A single phenylalanine stands out among the leucines and polar side chains of this binding site. It projects from a helix of the target, a DksA/TraR C4-type zinc finger domain-containing protein from Spirochaetota. The structures were models, and whether each change helped or hurt binding was calculated, with no experiment to confirm it.

Target sequence: MDKKLLHQKEENIKNLIEQLRQTNEFLQKETGVIAPSVSLGRVTRMEAIGEKAINEHALSLNIQRINRLENALKRIEQGTYGLCIRCAKEIPEGRLEQVPEALLCVCCAEKKR

The starting design was a helical minibinder of 75 residues: SKEERKIAKEAKRIVKHASSKNIAYLYQAKRRLKELLKEAKKKGLSKRLIKFLEAMILIVDTLISIALESEAEDQ

Predicted complex (target, then binder):
């Protein structure tokens, strides 16, 4: 992968990490979404339980994705970014555009069961 | 407002429904959320609702990422 393309990918990954962090901060500050019971006073228990479960899952997913994106930045630094961790073939560019943190090429992802 | 609460509730339903389905439903959820975002912007609804809708779209993108990486070794 060309150094200019790697730099662009690195910048895009850093931007995505920032977006995920800001999204989590927004969700936490929206107390009715993340921690509704204390900041909103009374809400119905059923609405609070459903909304809390979605928000806690979303926060967890975004944190996990941030960790994977940070690992992708390390792989750029190490010179292994874009290589499948199983077969060492290049991960298709279209896959990296959708999932910059991808570790497997399409073939290896499909073979895993 | 009532309309803002209806849109936020619909966005939450879309994400909840799609999160237990296959990747085709995740892409459908993203399209529906983008339609809600466009509606909210066109109607000049609050910035908080717009940020909320953008957050829901990013959650769906994260779910799509996971689905495309299904069975990845990052467990």
């Amino acid at each position: 992968m060309d150094k200019k393309l790697l730099h662009q990918k690195e910048e895009n990954i850093k931007n995505l990490i920032e977006q995920l962090r800001q999204t989590n901060e927004f969700l936490q500050k929206e107390t009715g979404v993340i921690a509704p019971s204390v900041s909103l006073g009374r809400v119905t228990r059923m609405e609070a339980i459903g909304e809390k479960a979605i928000n806690e899952h979303a926060l967890s997913l975004n944190i996990q994705r941030i960790n994977r994106l940070e690992n992708a930045l390390k792989r750029i630094e190490q010179g292994t970014y874009g290589l499948c961790i199983r077969c060492a073939k290049e991960i298709p560019e279209g896959r990296l555009e959708q999932v910059p943190e991808a570790l497997l090429c399409v073939c290896c992802a499909e073979k895993k069961r | 407002s009532k309309e803002e609460r209806k849109i936020a509730k619909e966005a939450k339903r879309i994400v909840k429904h799609a999160s237990s389905k296959n990747i085709a439903y995740l892409y459908q959820a993203k399209r529906r959320l983008k339609e809600l975002l466009k509606e909210a912007k066109k109607k000049g609804l609050s910035k908080r609702l717009i940020k909320f809708l953008e957050a829901m779209i990013l959650i769906v993108d994260t779910l799509i990422s996971i689905a495309l990486e299904s069975e990845a070794e990052d467990q």

The binder's third helix supplied most of the starting interface. Its Lys51 and Phe52 lay against target Phe26, its middle ran past target Leu27, Ala58 and Leu61, and its far end reached target Arg95 and Val99. Each step was built on the current lead, the best design up to that point, and compared with it.

## Step 1: Aspartate at position 72

A72D, in the binder's tail after the third helix, was predicted to be tolerated, with no real gain. Ala72 had only grazed target Lys112, and the aspartate found no steady partner. Although binder Ser65 picked up a contact with target Arg65, the starting design remained the lead.

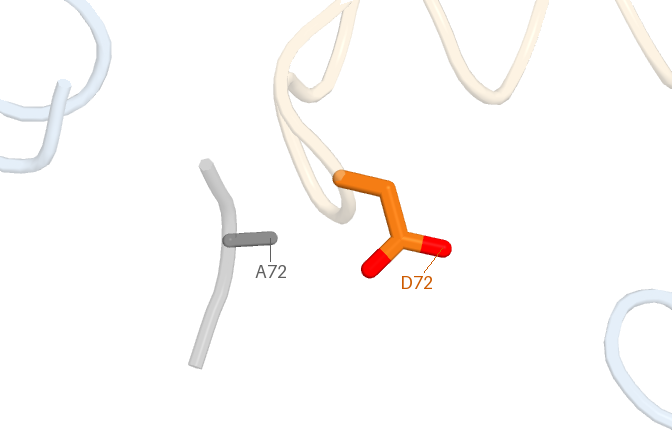
A72D, with the old binder laid onto the new pose and the old side chain gray and the new one orange; target residues, blue in these close-ups, are too distant to appear here. These views use one predicted model apiece and draw its polar contacts as dashes; a bond that most other predictions lack is treated as absent in the text.

## Step 2: Glutamate at position 74

D74E, farther along the tail, ranked about the same and was not kept. Neither acid held a steady contact with the target, so the extra methylene presumably had little to act on. The pose shifted, with binder Ser65 trading target Val99 for Arg65 and binder Ala72 meeting target Leu104.

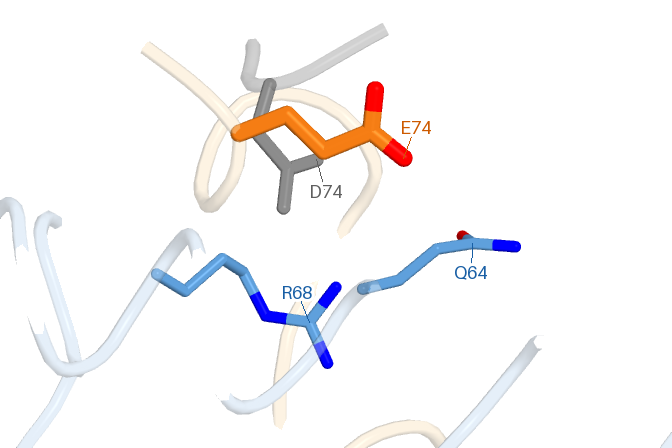
D74E, shown with target Gln64 and Arg68.

## Step 3: Arginine at position 66

The third-helix change I66R was computed to be favorable and became the current lead. Like the isoleucine, arginine rested against target Leu61, which its hydrocarbon stem can do while the charged tip stays in water. Elsewhere, binder Ala55 gained contact with target Phe26, and binder Ser65 with target Arg65. The helix may have seated better, but the contacts at position 66 itself did not explain the gain.

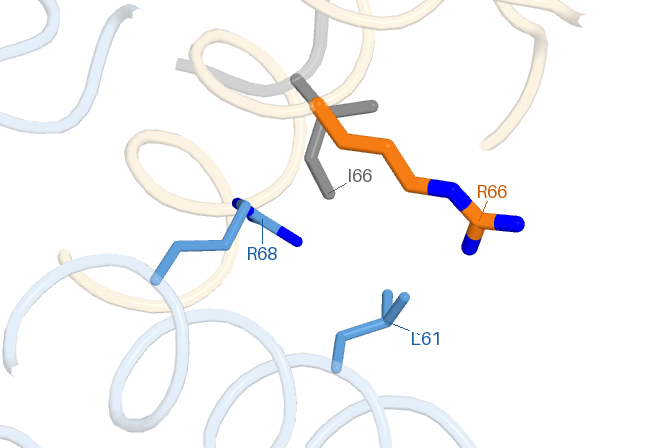
I66R, shown with target Leu61 and Arg68.

## Step 4: Phenylalanine at position 68

L68F, near the end of the third helix, left predicted binding essentially unchanged and was set aside. Leu68 had touched target Val99 and made a backbone hydrogen bond with target Arg95. The ring leaned on both residues without that bond, while the pose shifted and binder Ala55 left target Leu27. This spot apparently accepted a larger hydrophobic group without rewarding it.

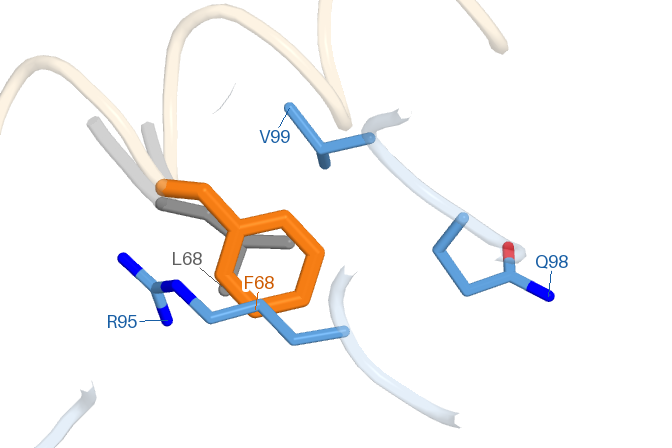
L68F, shown with target Arg95, Gln98 and Val99.

## Step 5: Asparagine at position 62

With T62N, in the middle of the third helix, the design was predicted to bind far more weakly, and the lead stood. Binder Thr62 had nestled against target Leu61 and Arg65 while hydrogen bonding to target Asn62. The asparagine bonded to target Asn62 and Arg65 but gave up the packing, and the pose moved. An added hydrogen bond was probably poor payment for the close fit of threonine's branched side chain, especially as an amide must shed water to enter an interface.

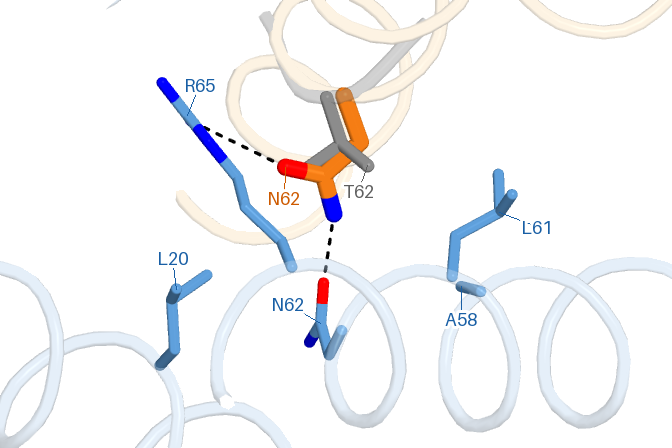
T62N, shown with target Leu20, Ala58, Leu61, Asn62 and Arg65.

## Step 6: Glutamine at position 68

L68Q ranked worse than the current lead and was dropped. Glutamine still reached target Val99, but the backbone hydrogen bond with target Arg95 disappeared. Phenylalanine had lost that bond without penalty, so the likelier cause was a polar amide making a poorer partner for valine than either hydrophobic side chain.

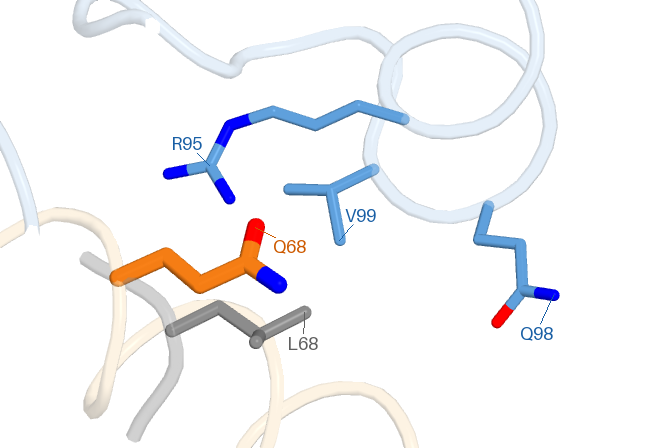
L68Q, shown with target Arg95, Gln98 and Val99.

## Step 7: Tryptophan at position 52

F52W, early in the third helix, gave a design expected to be a stronger binder, and it took over as the lead. Phe52 had by then been touching only target Phe26. Tryptophan kept that partner, extended to Ile49 and Gly50 in a target loop, and formed a hydrogen bond with target Asn55. The indole probably suited the site because it combines a broad face with an NH donor, letting it span helix and loop.

Binder Arg48 also engaged that loop, at Ile49 and the backbone of Glu47, and binder Lys16 formed a salt bridge with target Glu51. Some contacts lapsed, including the hydrogen bond from binder Thr62 to target Asn62.

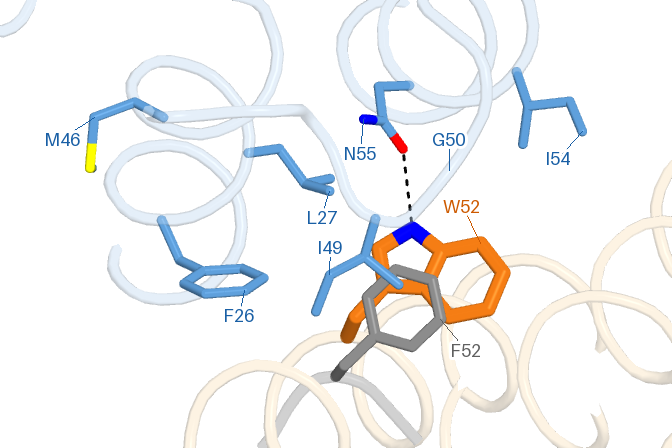
F52W, shown with target residues including Phe26, Ile49, Gly50 and Asn55.

## Step 8: Tyrosine at position 52

W52Y was computed to be unfavorable, so tryptophan stayed. Tyrosine retained target Phe26 but neither reached the loop nor bonded to target Asn55. The links from binder Lys16 to target Glu51 and from binder Arg48 to the target backbone also went. An aromatic ring with a donor was apparently insufficient without the indole's shape and donor position.

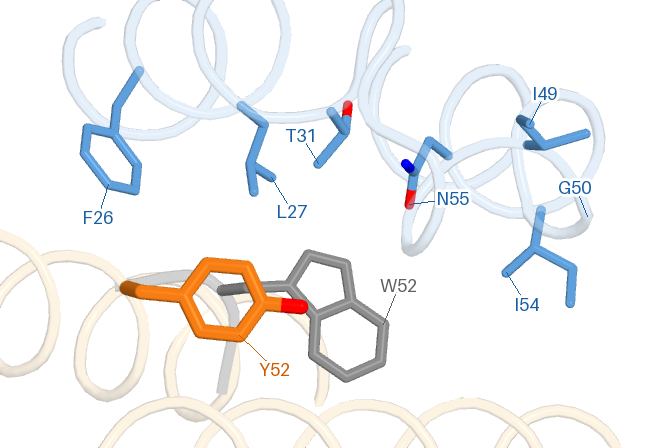
W52Y, shown with target residues including Phe26, Ile49, Gly50 and Asn55.

## Step 9: Tyrosine at position 55

One helical turn along, A55Y was predicted to be severely damaging and was discarded. The methyl of binder Ala55 had fitted against target Leu27, whereas tyrosine lay on target Thr23 and Phe26. Binder Ser19 gained target His57, but binder Lys12 left target Ile54, binder Leu49 left target Ile49, and the salt bridge to target Glu51 broke. The ring was most likely too large for a place where the helices approach closely.

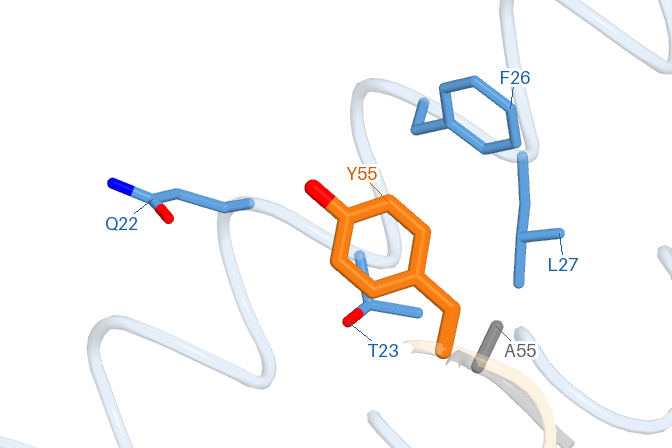
A55Y, shown with target Gln22, Thr23, Phe26 and Leu27.

## Step 10: Positions 12, 68 and 69

K12W/L68D/E69V, altering the first and third helices together, ranked worse and was not adopted. Binder Trp12 met target Ala35, Glu51 and Ile54, where lysine had touched Gly50 and Ile54. Binder Asp68 formed a salt bridge with target Arg95 and stayed beside Val99, but lost Gln98. Binder Val69 touched target Arg68 in place of glutamate's contacts with Arg95, Ala102 and Leu103.

The pose shifted, and binder Arg48 let go of the target loop. A polar residue at position 68 may again have been costly, but no single change could be blamed.

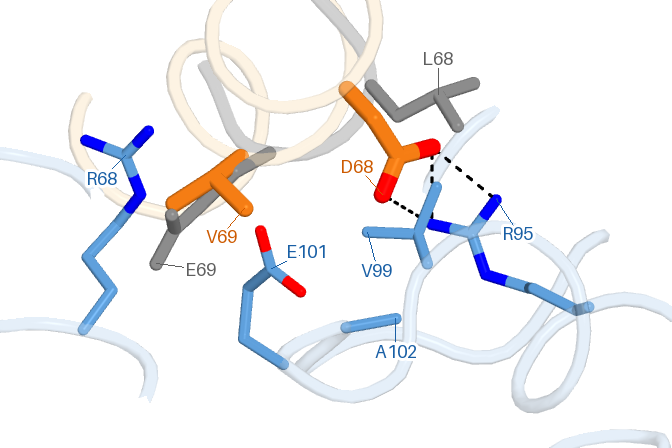
E69V and L68D, with the old binder laid onto the new pose, shown with target Arg68, Arg95, Val99, Glu101 and Ala102.

## Step 11: Glutamate at position 61

D61E, on the third helix, was computed to be neutral, leaving the lead as it was. Both acids merely brushed target Arg65. Even with an opposite charge nearby, the longer side chain produced no steady salt bridge.

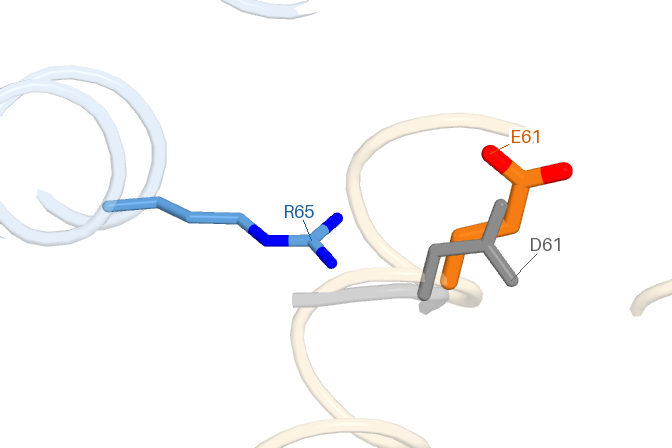
D61E, shown with target Arg65.

## Step 12: Alanine at position 69

E69A, at the end of the third helix, was predicted to bind more tightly and was carried forward. Glutamate had touched target Ala102 and made hydrogen bonds involving backbone with target Arg95 and Leu103. Alanine only skimmed target Arg95 and Val99. Farther away, binder Val15 met target Ile54 and binder Ser19 bonded to target His57, while binder Lys16 lost its salt bridge and binder Arg66 left target Leu61.

Removing a charge near target Glu101, or the cost of partly burying it, may have helped the binder settle. Local contacts alone would not have suggested an improvement.

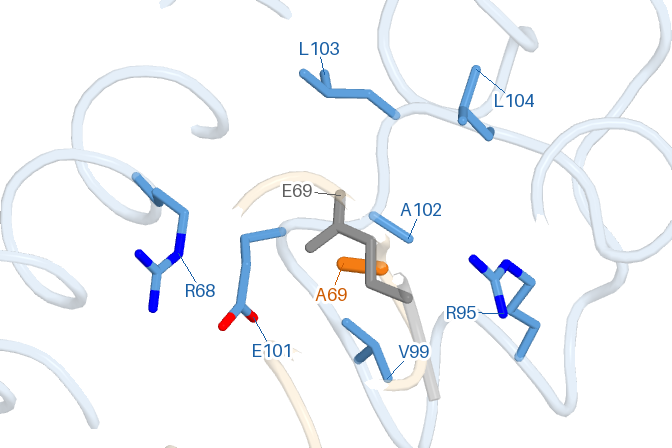
E69A, shown with target residues including Arg95, Val99, Glu101, Ala102 and Leu103.

## Step 13: Tyrosine at position 52 alongside Ala69

Made on the new lead, W52Y was expected to give a weaker binder and was rejected. As before, tyrosine held only target Phe26, forfeiting Ile49, Gly50 and Asn55. Binder Val15 and Ser19 also lost their partners, although the hydrogen bond from binder Thr62 to target Asn62 returned. The same result in a second background strengthened the case that tryptophan's reach mattered.

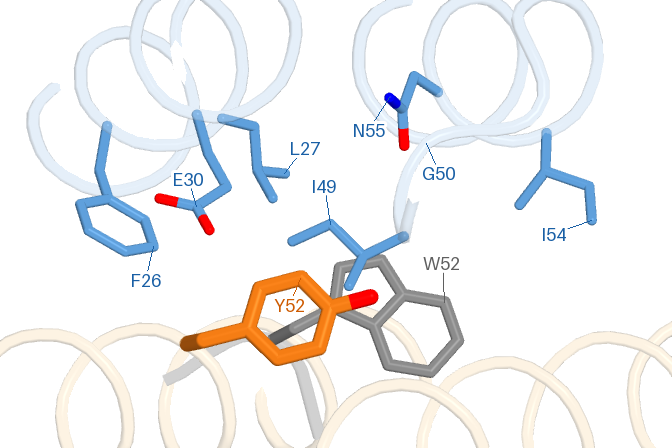
W52Y, shown with target residues including Phe26, Ile49, Gly50 and Asn55.

## Step 14: Positions 58, 62 and 67

The third-helix combination L58F/T62V/A67L ranked far worse, and the lead was retained. Binder Leu58 had fitted among target Gln19, Leu20 and Thr23, but phenylalanine touched only Gln19. Binder Val62 preserved threonine's packing with target Leu61 and Arg65, and position 67 had no steady contact before or after. Binder Val15 and Ser19 disengaged, and binder Ile59 lost target Leu61. A poor fit of the rigid ring at position 58 was a plausible cause, though the changes were not tested separately.

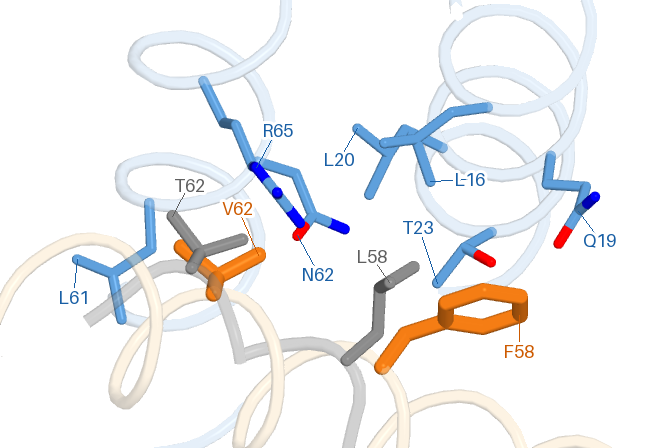
T62V and L58F, shown with target residues including Gln19, Leu20, Thr23, Leu61 and Arg65.

## Step 15: Positions 65, 71 and 72

S65A/E71H/A72G, spanning the third helix and tail, was predicted to be advantageous and became the current lead. Binder Ser65 had hydrogen bonded to target Glu101, while alanine sat against target Val99. Binder Glu71 had hovered by target Arg68 and Glu101, and histidine instead lightly touched target Ala109 and Glu110. Binder Gly72 also grazed target Glu110, and binder Ala69 gained a backbone hydrogen bond with target Arg95.

A methyl beside valine, less negative charge and a more flexible tail could each have helped, so the credit belonged to the set.

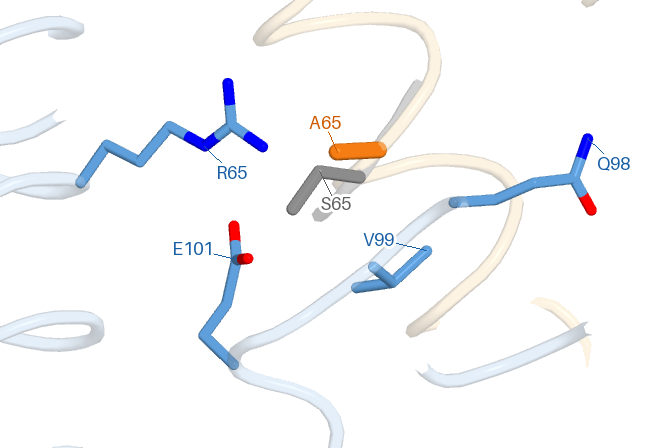
S65A, shown with target Arg65, Gln98, Val99 and Glu101.

## Step 16: Alanine at position 59

I59A, in the middle of the third helix, ranked level with the lead and did not replace it. Isoleucine had touched target Ala58 and Leu61, and alanine kept only Ala58. Binder Ser19 lost its bond to target His57, but binder Thr62 picked up target Leu61, perhaps compensating for the smaller side chain.

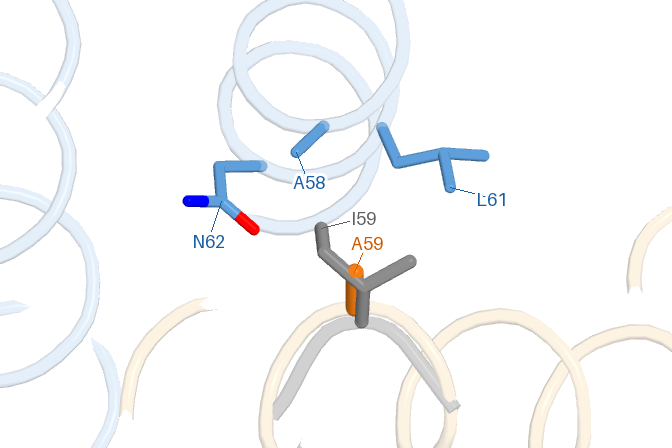
I59A, shown with target Ala58, Leu61 and Asn62.

## The resulting design

The best design overall came from step 15 and carried F52W/S65A/I66R/E69A/E71H/A72G. It ranked far better than the starting design, and its interface was predicted with confidence.

Final sequence: SKEERKIAKEAKRIVKHASSKNIAYLYQAKRRLKELLKEAKKKGLSKRLIKWLEAMILIVDTLIARALASHGEDQ

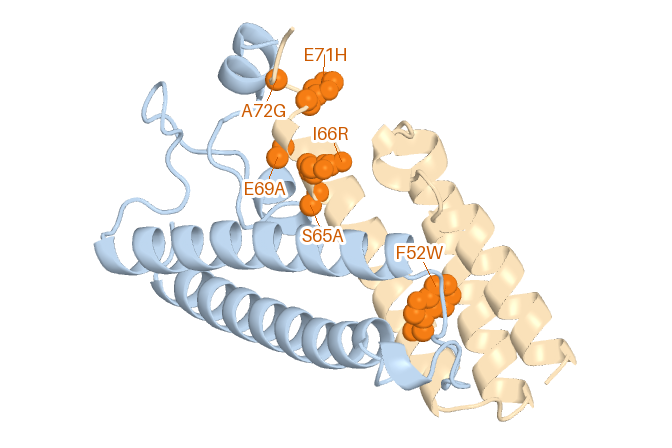
The whole final complex, with the target pale blue, the binder pale orange and the side chains that differ from the start as orange spheres.

## What the target asks of a binder

The predictions favored a helix anchored by tryptophan at binder position 52, joining target Phe26 to Ile49, Gly50 and Asn55. Phenylalanine and tyrosine both ranked below it. Binder Arg48 supported this end through a salt bridge to target Glu30 and contacts with the loop, while binder Lys12, Val15 and Ser19 lay along target Gly50, Ile54 and His57.

Along the middle of the helix, the models favored a close fit: a small residue at binder position 55 against target Leu27, threonine at 62 beside target Arg65, and, less certainly, leucine at 58 among target Gln19, Leu20 and Thr23. Binder position 59 tolerated alanine, and arginine was preferred to isoleucine at 66.

Near target Arg95 and Val99, the predictions favored a hydrophobic side chain at binder position 68 and alanine at 69, with alanine at 65 supported only as part of a group. They argued against bulk at 55, asparagine at 62 and a polar residue at 68, and showed no benefit from the acids introduced at 61, 72 and 74.